# Following substitutions in a minibinder

The target is a DALR anticodon-binding domain-containing protein from Ichthyocystis.

Target sequence: PTSRVLLVHIAEFPDVLKKCSEELSPHALTHYLKELAAVFHGFYNAERVLSDDSIMRSIRMRIVMTTQQVLRTGFKILGISAPKQM

Starting binder: SALSDEEVIRGAEDFVEAMENDPEFQKRAKMLEEAAEGYEGLSEEEKKENRKKARETLKNLREILEELEKDPELSKKFLGDGDLKELLDAVDAQ

All structures and binding outcomes here are computed predictions, with no affinity measurements behind them.

## Leu3→Trp + Glu33→Val

The binder's Glu33 forms a salt bridge with target Lys34 and a backbone hydrogen bond to His27, while Leu3 has no stable partner. What does Leu3→Trp + Glu33→Val do?

The pair is expected to reduce affinity greatly and is dropped. Val33 only grazes target Thr30, and Trp3 skims Met61, Gln68 and Arg72. Lost polar bonds or added bulk could be responsible.

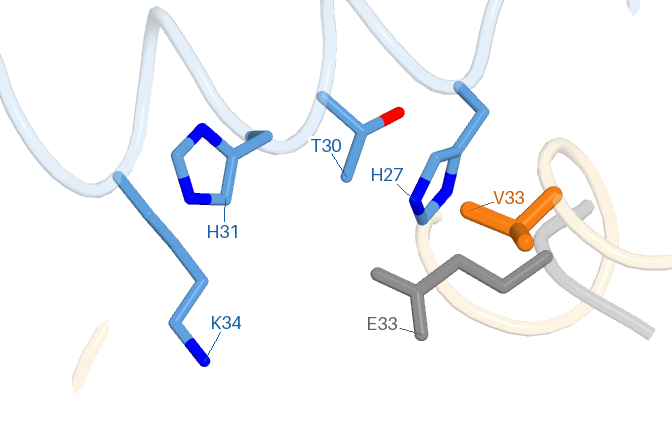
Glu33→Val, with the old side chain gray, the new one orange, and target His27, Thr30 and Lys34 blue. In every panel, a dashed line is a polar contact in that particular model; a bond that most other predictions lack is treated as absent in the text.

## Glu56→Asp

Glu56, in binder helix 3, brushes target Gln69. Does shortening it matter?

Predicted affinity holds steady, and the parent sequence stays. Asp56 loses a contact that probably contributes little.

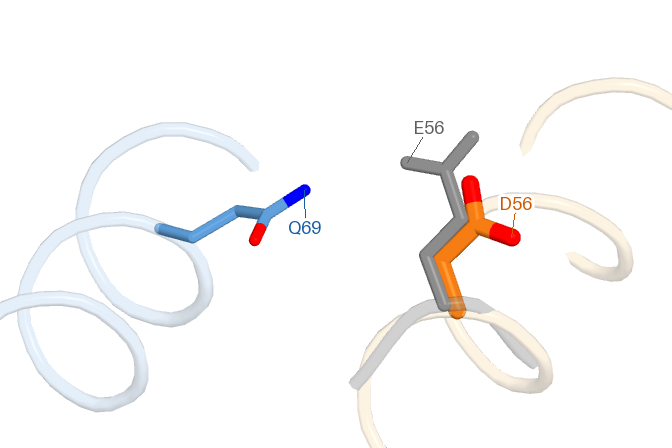
Glu56→Asp near target Gln69.

## Leu42→Phe

From a binder loop, Leu42 just reaches target Ile77. How does phenylalanine fare?

It outperforms leucine in silico and joins the parent sequence. Phe42 rests against target Cys20, Ser21 and Ile77, plausibly burying more surface, although binder Glu33 loses its salt bridge.

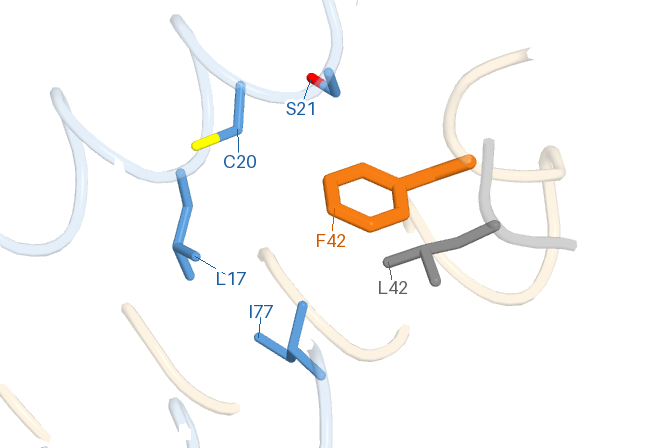
Leu42→Phe beside target Cys20, Ser21 and Ile77.

## Arg10→His + Ala36→Ile

Neither Arg10 nor Ala36 consistently touches the target. What follows from Arg10→His + Ala36→Ile?

The variant underperforms in silico and is discarded. Neither newcomer finds a partner, and binder Val8 loses a backbone hydrogen bond to target Gln68. Both sites are helical, so an indirect effect on the fold is possible.

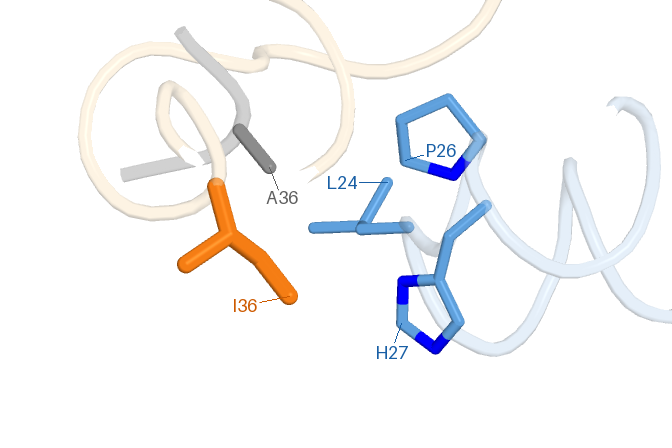
Ala36→Ile near target Leu24, Pro26 and His27.

## Met19→Val + Leu32→Phe

Binder Met19 lies against target Leu33, Lys34, Ala37 and Phe75, while Leu32 grazes Pro26 and Leu78. What comes of shrinking the first and enlarging the second?

Together they are expected to enhance affinity, and both carry forward. Val19 keeps its partners except Leu33, and Phe32 spreads over target Cys20, Pro26, Leu29, Ile77 and Leu78. The hydrophobic fit may improve, but this trial cannot divide the credit.

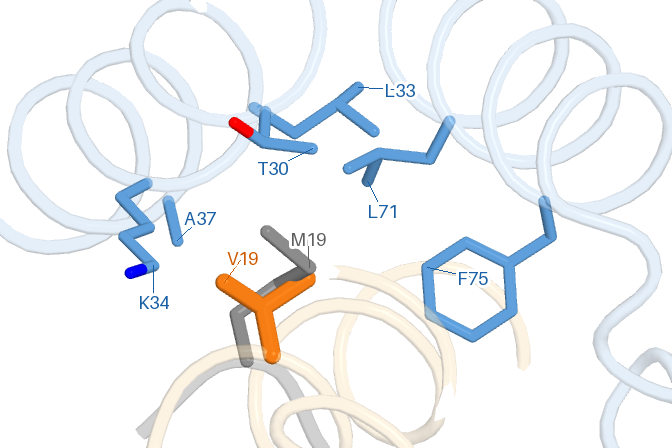
Met19→Val among target Leu33, Lys34, Ala37 and Phe75.

## Phe15→Tyr + Gln26→Phe

Binder Phe15 nestles among target Gln68, Leu71, Arg72, Phe75, Ala82 and Pro83, and Gln26 skims Lys34. Does Phe15→Tyr + Gln26→Phe make a difference?

The computed result is a tie, so neither is kept. Tyr15 retains the same neighbors, presumably because the ring remains, and Phe26 makes no lasting contact.

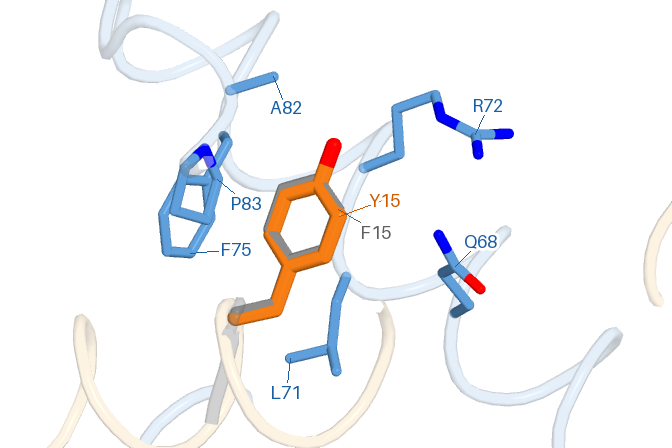
Phe15→Tyr among target Leu71, Arg72, Phe75 and Pro83.

## Asp5→Gly + Glu63→Arg

Binder Asp5 and Glu63 form salt bridges with target Arg57 and Arg62, respectively, and Asp5 also touches Met61. What if they become glycine and arginine?

This is expected to reduce affinity, so both acids stay. Gly5 loses contact, and Arg63 puts positive charge beside target Arg62. Poorer charge pairing is a likely cause, though glycine may also loosen helix 1.

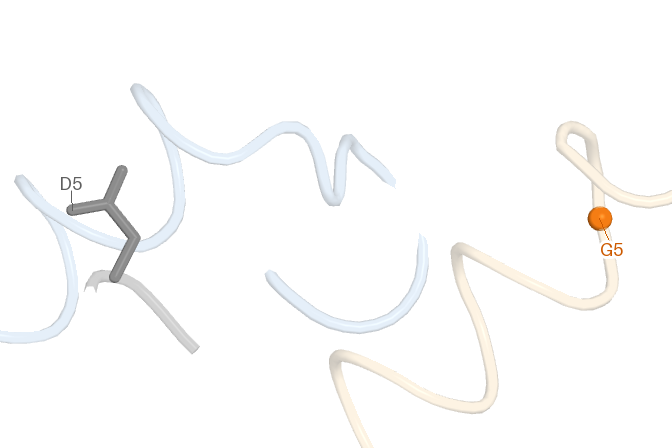
Asp5→Gly, with the old binder overlaid on the new pose.

## Gly41→Glu

Gly41, in a binder loop, lightly touches target Leu24. What does adding a glutamate side chain do?

Little changes in silico, and glycine stays. Glu41 still only brushes Leu24, whose nonpolar side chain probably offers an acid little.

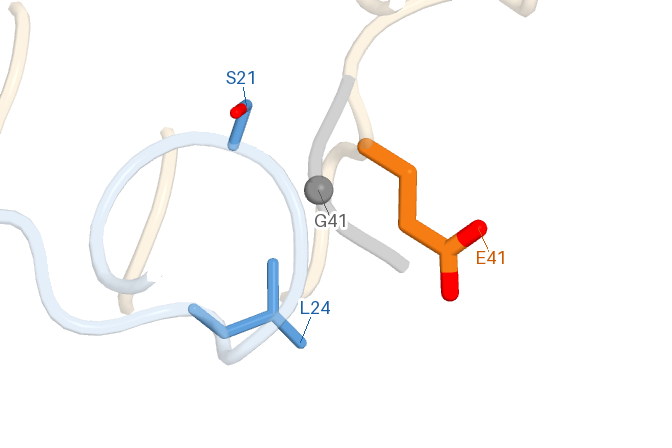
Gly41→Glu near target Ser21 and Leu24.

## Val19→Met + Leu87→Gln

Binder Val19 contacts target Lys34, Ala37 and Phe75, while Leu87 in helix 5 covers Val8. How does Val19→Met + Leu87→Gln compare?

It underperforms the parent sequence in silico and is dropped. Met19 trades target Lys34 for Leu33 and Leu71, and Gln87 merely grazes Ala11. Methionine may crowd binder Phe25, which loses target Leu33, and polar glutamine may suit Val8 poorly.

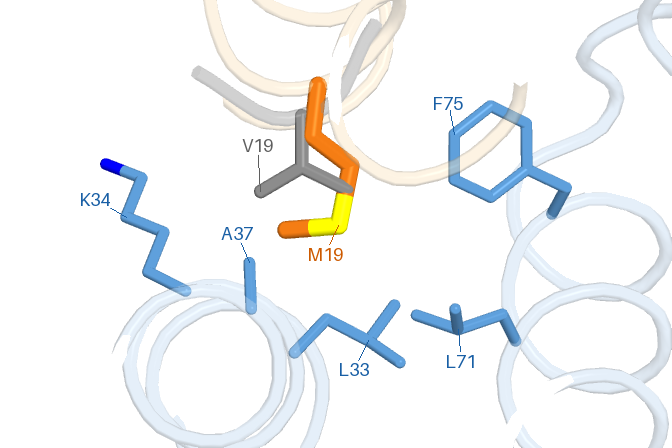
Val19→Met among target Leu33, Ala37, Leu71 and Phe75.

## Phe32→Leu + Phe42→Leu

Binder Phe32 and Phe42 share the patch around target Cys20 and Ile77. What happens when both revert to leucine?

Predicted affinity is about the same, and the parent sequence keeps its rings. Leu32 holds only target Pro26 and Leu42 only Ile77, so the contacts do not explain the tie. This variant is simply the starting binder with Val19, which suggests that valine itself is beneficial.

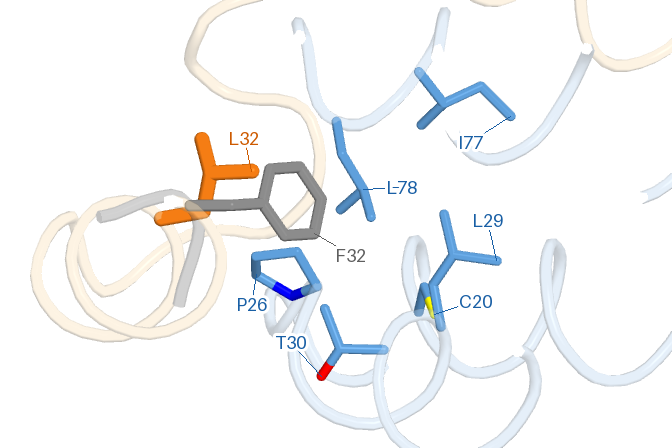
Phe32→Leu near target Cys20, Pro26, Ile77 and Leu78.

## Asn60→Gln

Asn60, in binder helix 3, touches target Thr66 and hydrogen-bonds to Gln69. Does a longer amide change things?

It performs comparably in silico and is not adopted. Gln60 leaves Thr66 but preserves the hydrogen bond, which may be enough.

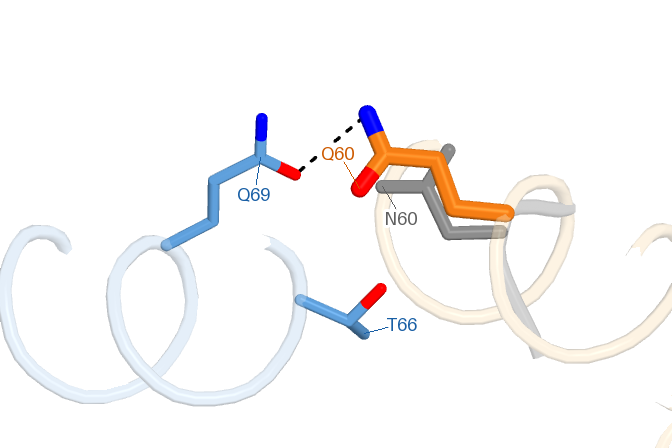
Asn60→Gln beside target Thr66 and Gln69.

## Gly41→Ser

Binder Gly41 sits at the edge of target Leu24. How does serine do here?

Expected affinity hardly moves, and glycine remains. Ser41 makes the same glancing contact as glutamate, suggesting a tolerant position.

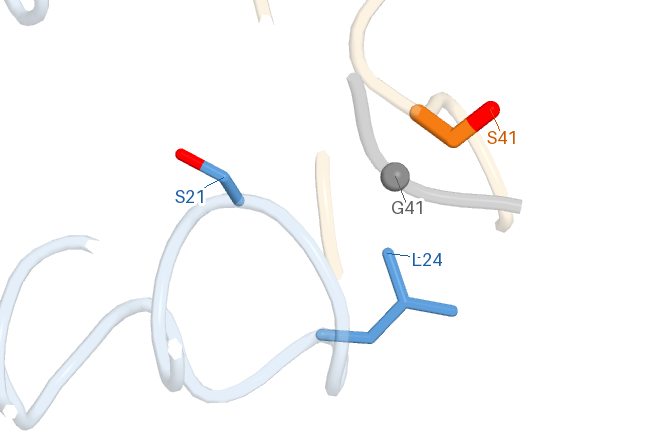
Gly41→Ser near target Ser21 and Leu24.

## Glu40→Ile + Leu68→Tyr

The binder's loop residue Glu40 skims target Leu24, and Leu68 in helix 3 leans on Ile59. What does Glu40→Ile + Leu68→Tyr bring?

The pair underperforms in silico and is set aside. Both positions keep their partners, while binder Gln94 loses a hydrogen bond to the backbone of target Ala11. The local contacts give no clear explanation.

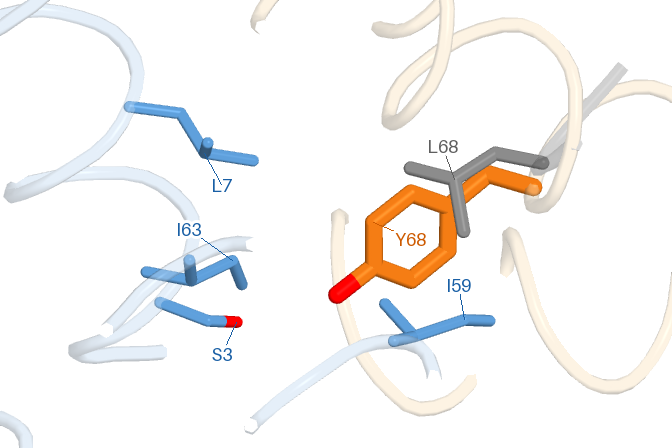
Leu68→Tyr near target Leu7, Ile59 and Ile63.

## Phe25→Leu + Leu61→Lys

Binder Phe25 sits among target Leu33, Lys34, Phe75, Leu78 and Ile80, while Leu61 meets Leu7, Ile10 and Ala11. How does Phe25→Leu + Leu61→Lys fare?

It is expected to reduce affinity sharply and is rejected. The binder shifts, with Leu25 against target Thr30, Phe75 and Ile80, and Lys61 against Ile77. Removing a ring and bringing charge to a hydrophobic patch could both contribute.

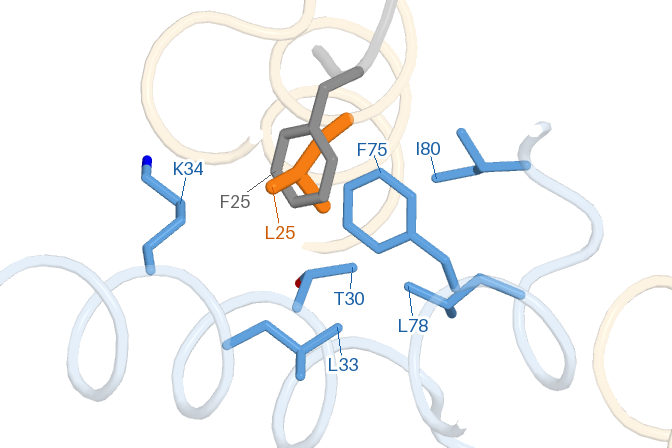
Phe25→Leu among target Leu33, Phe75, Leu78 and Ile80.

## Phe15→Tyr

Binder Phe15 occupies the site around target Leu71, Phe75 and Pro83. What does tyrosine do alone?

It roughly matches the parent sequence in silico and is not retained. The ring keeps its partners despite changes elsewhere, so the hydroxyl appears tolerated.

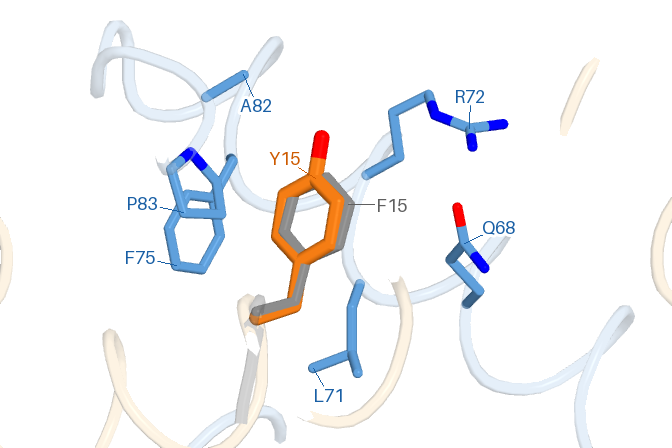
Phe15→Tyr beside target Gln68, Leu71, Phe75 and Ala82.

## Gly11→Ser + Phe78→Val

Binder Gly11 grazes target Gln68. Phe78 in helix 4 contacts target Met56, Ile59, Arg60 and Ile63, and its backbone hydrogen-bonds to Ser3 and Arg4. What results from Gly11→Ser + Phe78→Val?

The pair outperforms the parent sequence in silico and carries forward. Ser11 presses against Gln68 and hydrogen-bonds to it, while Val78 gives up the ring's contacts but keeps the backbone bonds. The new polar bond may help, though neither substitution is tested alone.

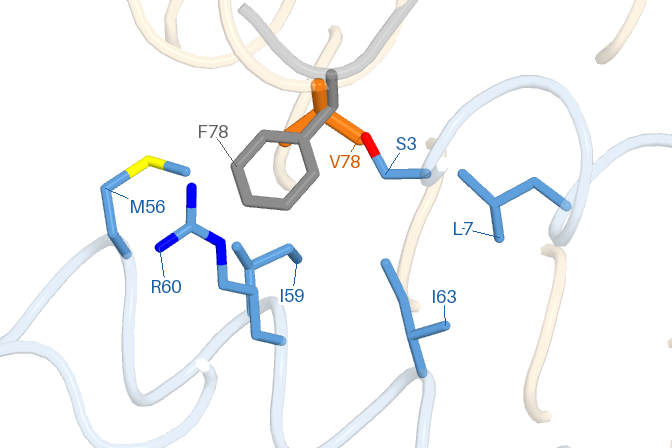
Phe78→Val near target Ser3, Met56, Ile59 and Ile63.

## Glu20→Asp

Glu20, in binder helix 1, touches target Ala37 and hydrogen-bonds to His41. Does the acid's length matter?

Predicted affinity is essentially unchanged, and glutamate stays. Asp20 packs less but still bonds to His41, perhaps the more useful interaction.

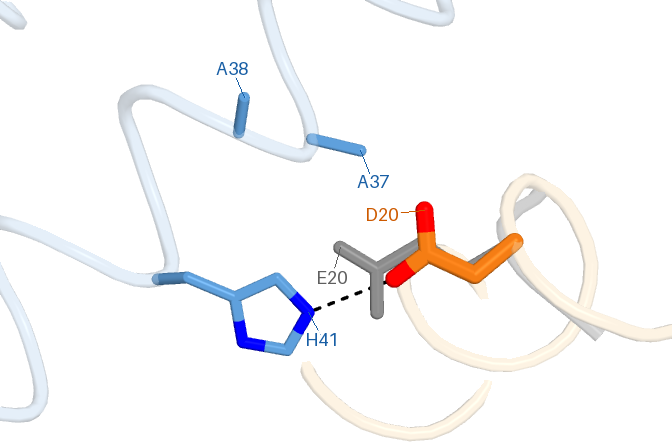
Glu20→Asp beside target Ala37 and His41.

## Ala54→Leu + Thr57→Ser

In binder helix 3, Ala54 rests on target Pro14 and Thr57 on Phe13. What is the effect of Ala54→Leu + Thr57→Ser?

The substitutions are expected to reduce affinity and are dropped. Leu54 reaches target Phe13, Pro14 and Leu17, while Ser57 makes only faint contacts. Binder Asn50 and Arg51 lose their bonds to target Ser21 and Glu22, so the larger leucine may displace the helix.

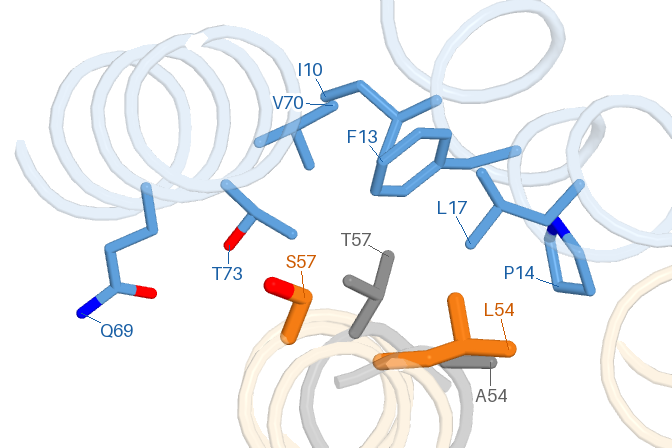
Ala54→Leu + Thr57→Ser near target Phe13, Pro14 and Leu17.

## The resulting binder and the target's preferences

The best design carries Gly11→Ser + Met19→Val + Leu32→Phe + Leu42→Phe + Phe78→Val. It far outperforms the starting binder in silico, with a confidently predicted interface.

Final sequence: SALSDEEVIRSAEDFVEAVENDPEFQKRAKMFEEAAEGYEGFSEEEKKENRKKARETLKNLREILEELEKDPELSKKVLGDGDLKELLDAVDAQ

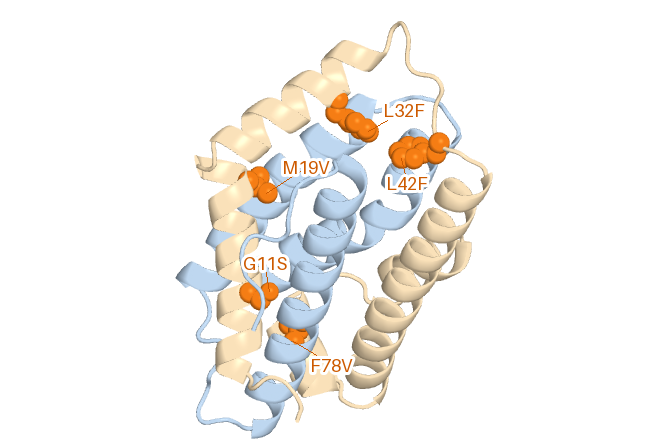
The final complex, with the target pale blue, the binder pale orange and the substituted side chains as orange spheres.

The predictions favor a hydrophobic cluster around target Phe75, with phenylalanine or tyrosine at binder position 15, valine at 19 and phenylalanine at 25. Rings at 32 and 42 cover the patch around target Cys20, though leucines do about as well alongside Val19. Leucines at 61 and 87 appear to suit the target's first helix, and position 78 keeps its backbone bonds without a ring.

Among polar residues, the favored design pairs acids at binder positions 5 and 63 with target arginines, serine at 11 with Gln68, an acid at 20 with His41, and an amide at 60 with Gln69. Positions 41 and 56 seem permissive.

The warnings come from paired substitutions and are therefore tentative. The predictions argue against charged or polar residues at 61 and 87, positive charge facing target Arg62, extra bulk at 54, and trading Glu33 for valine.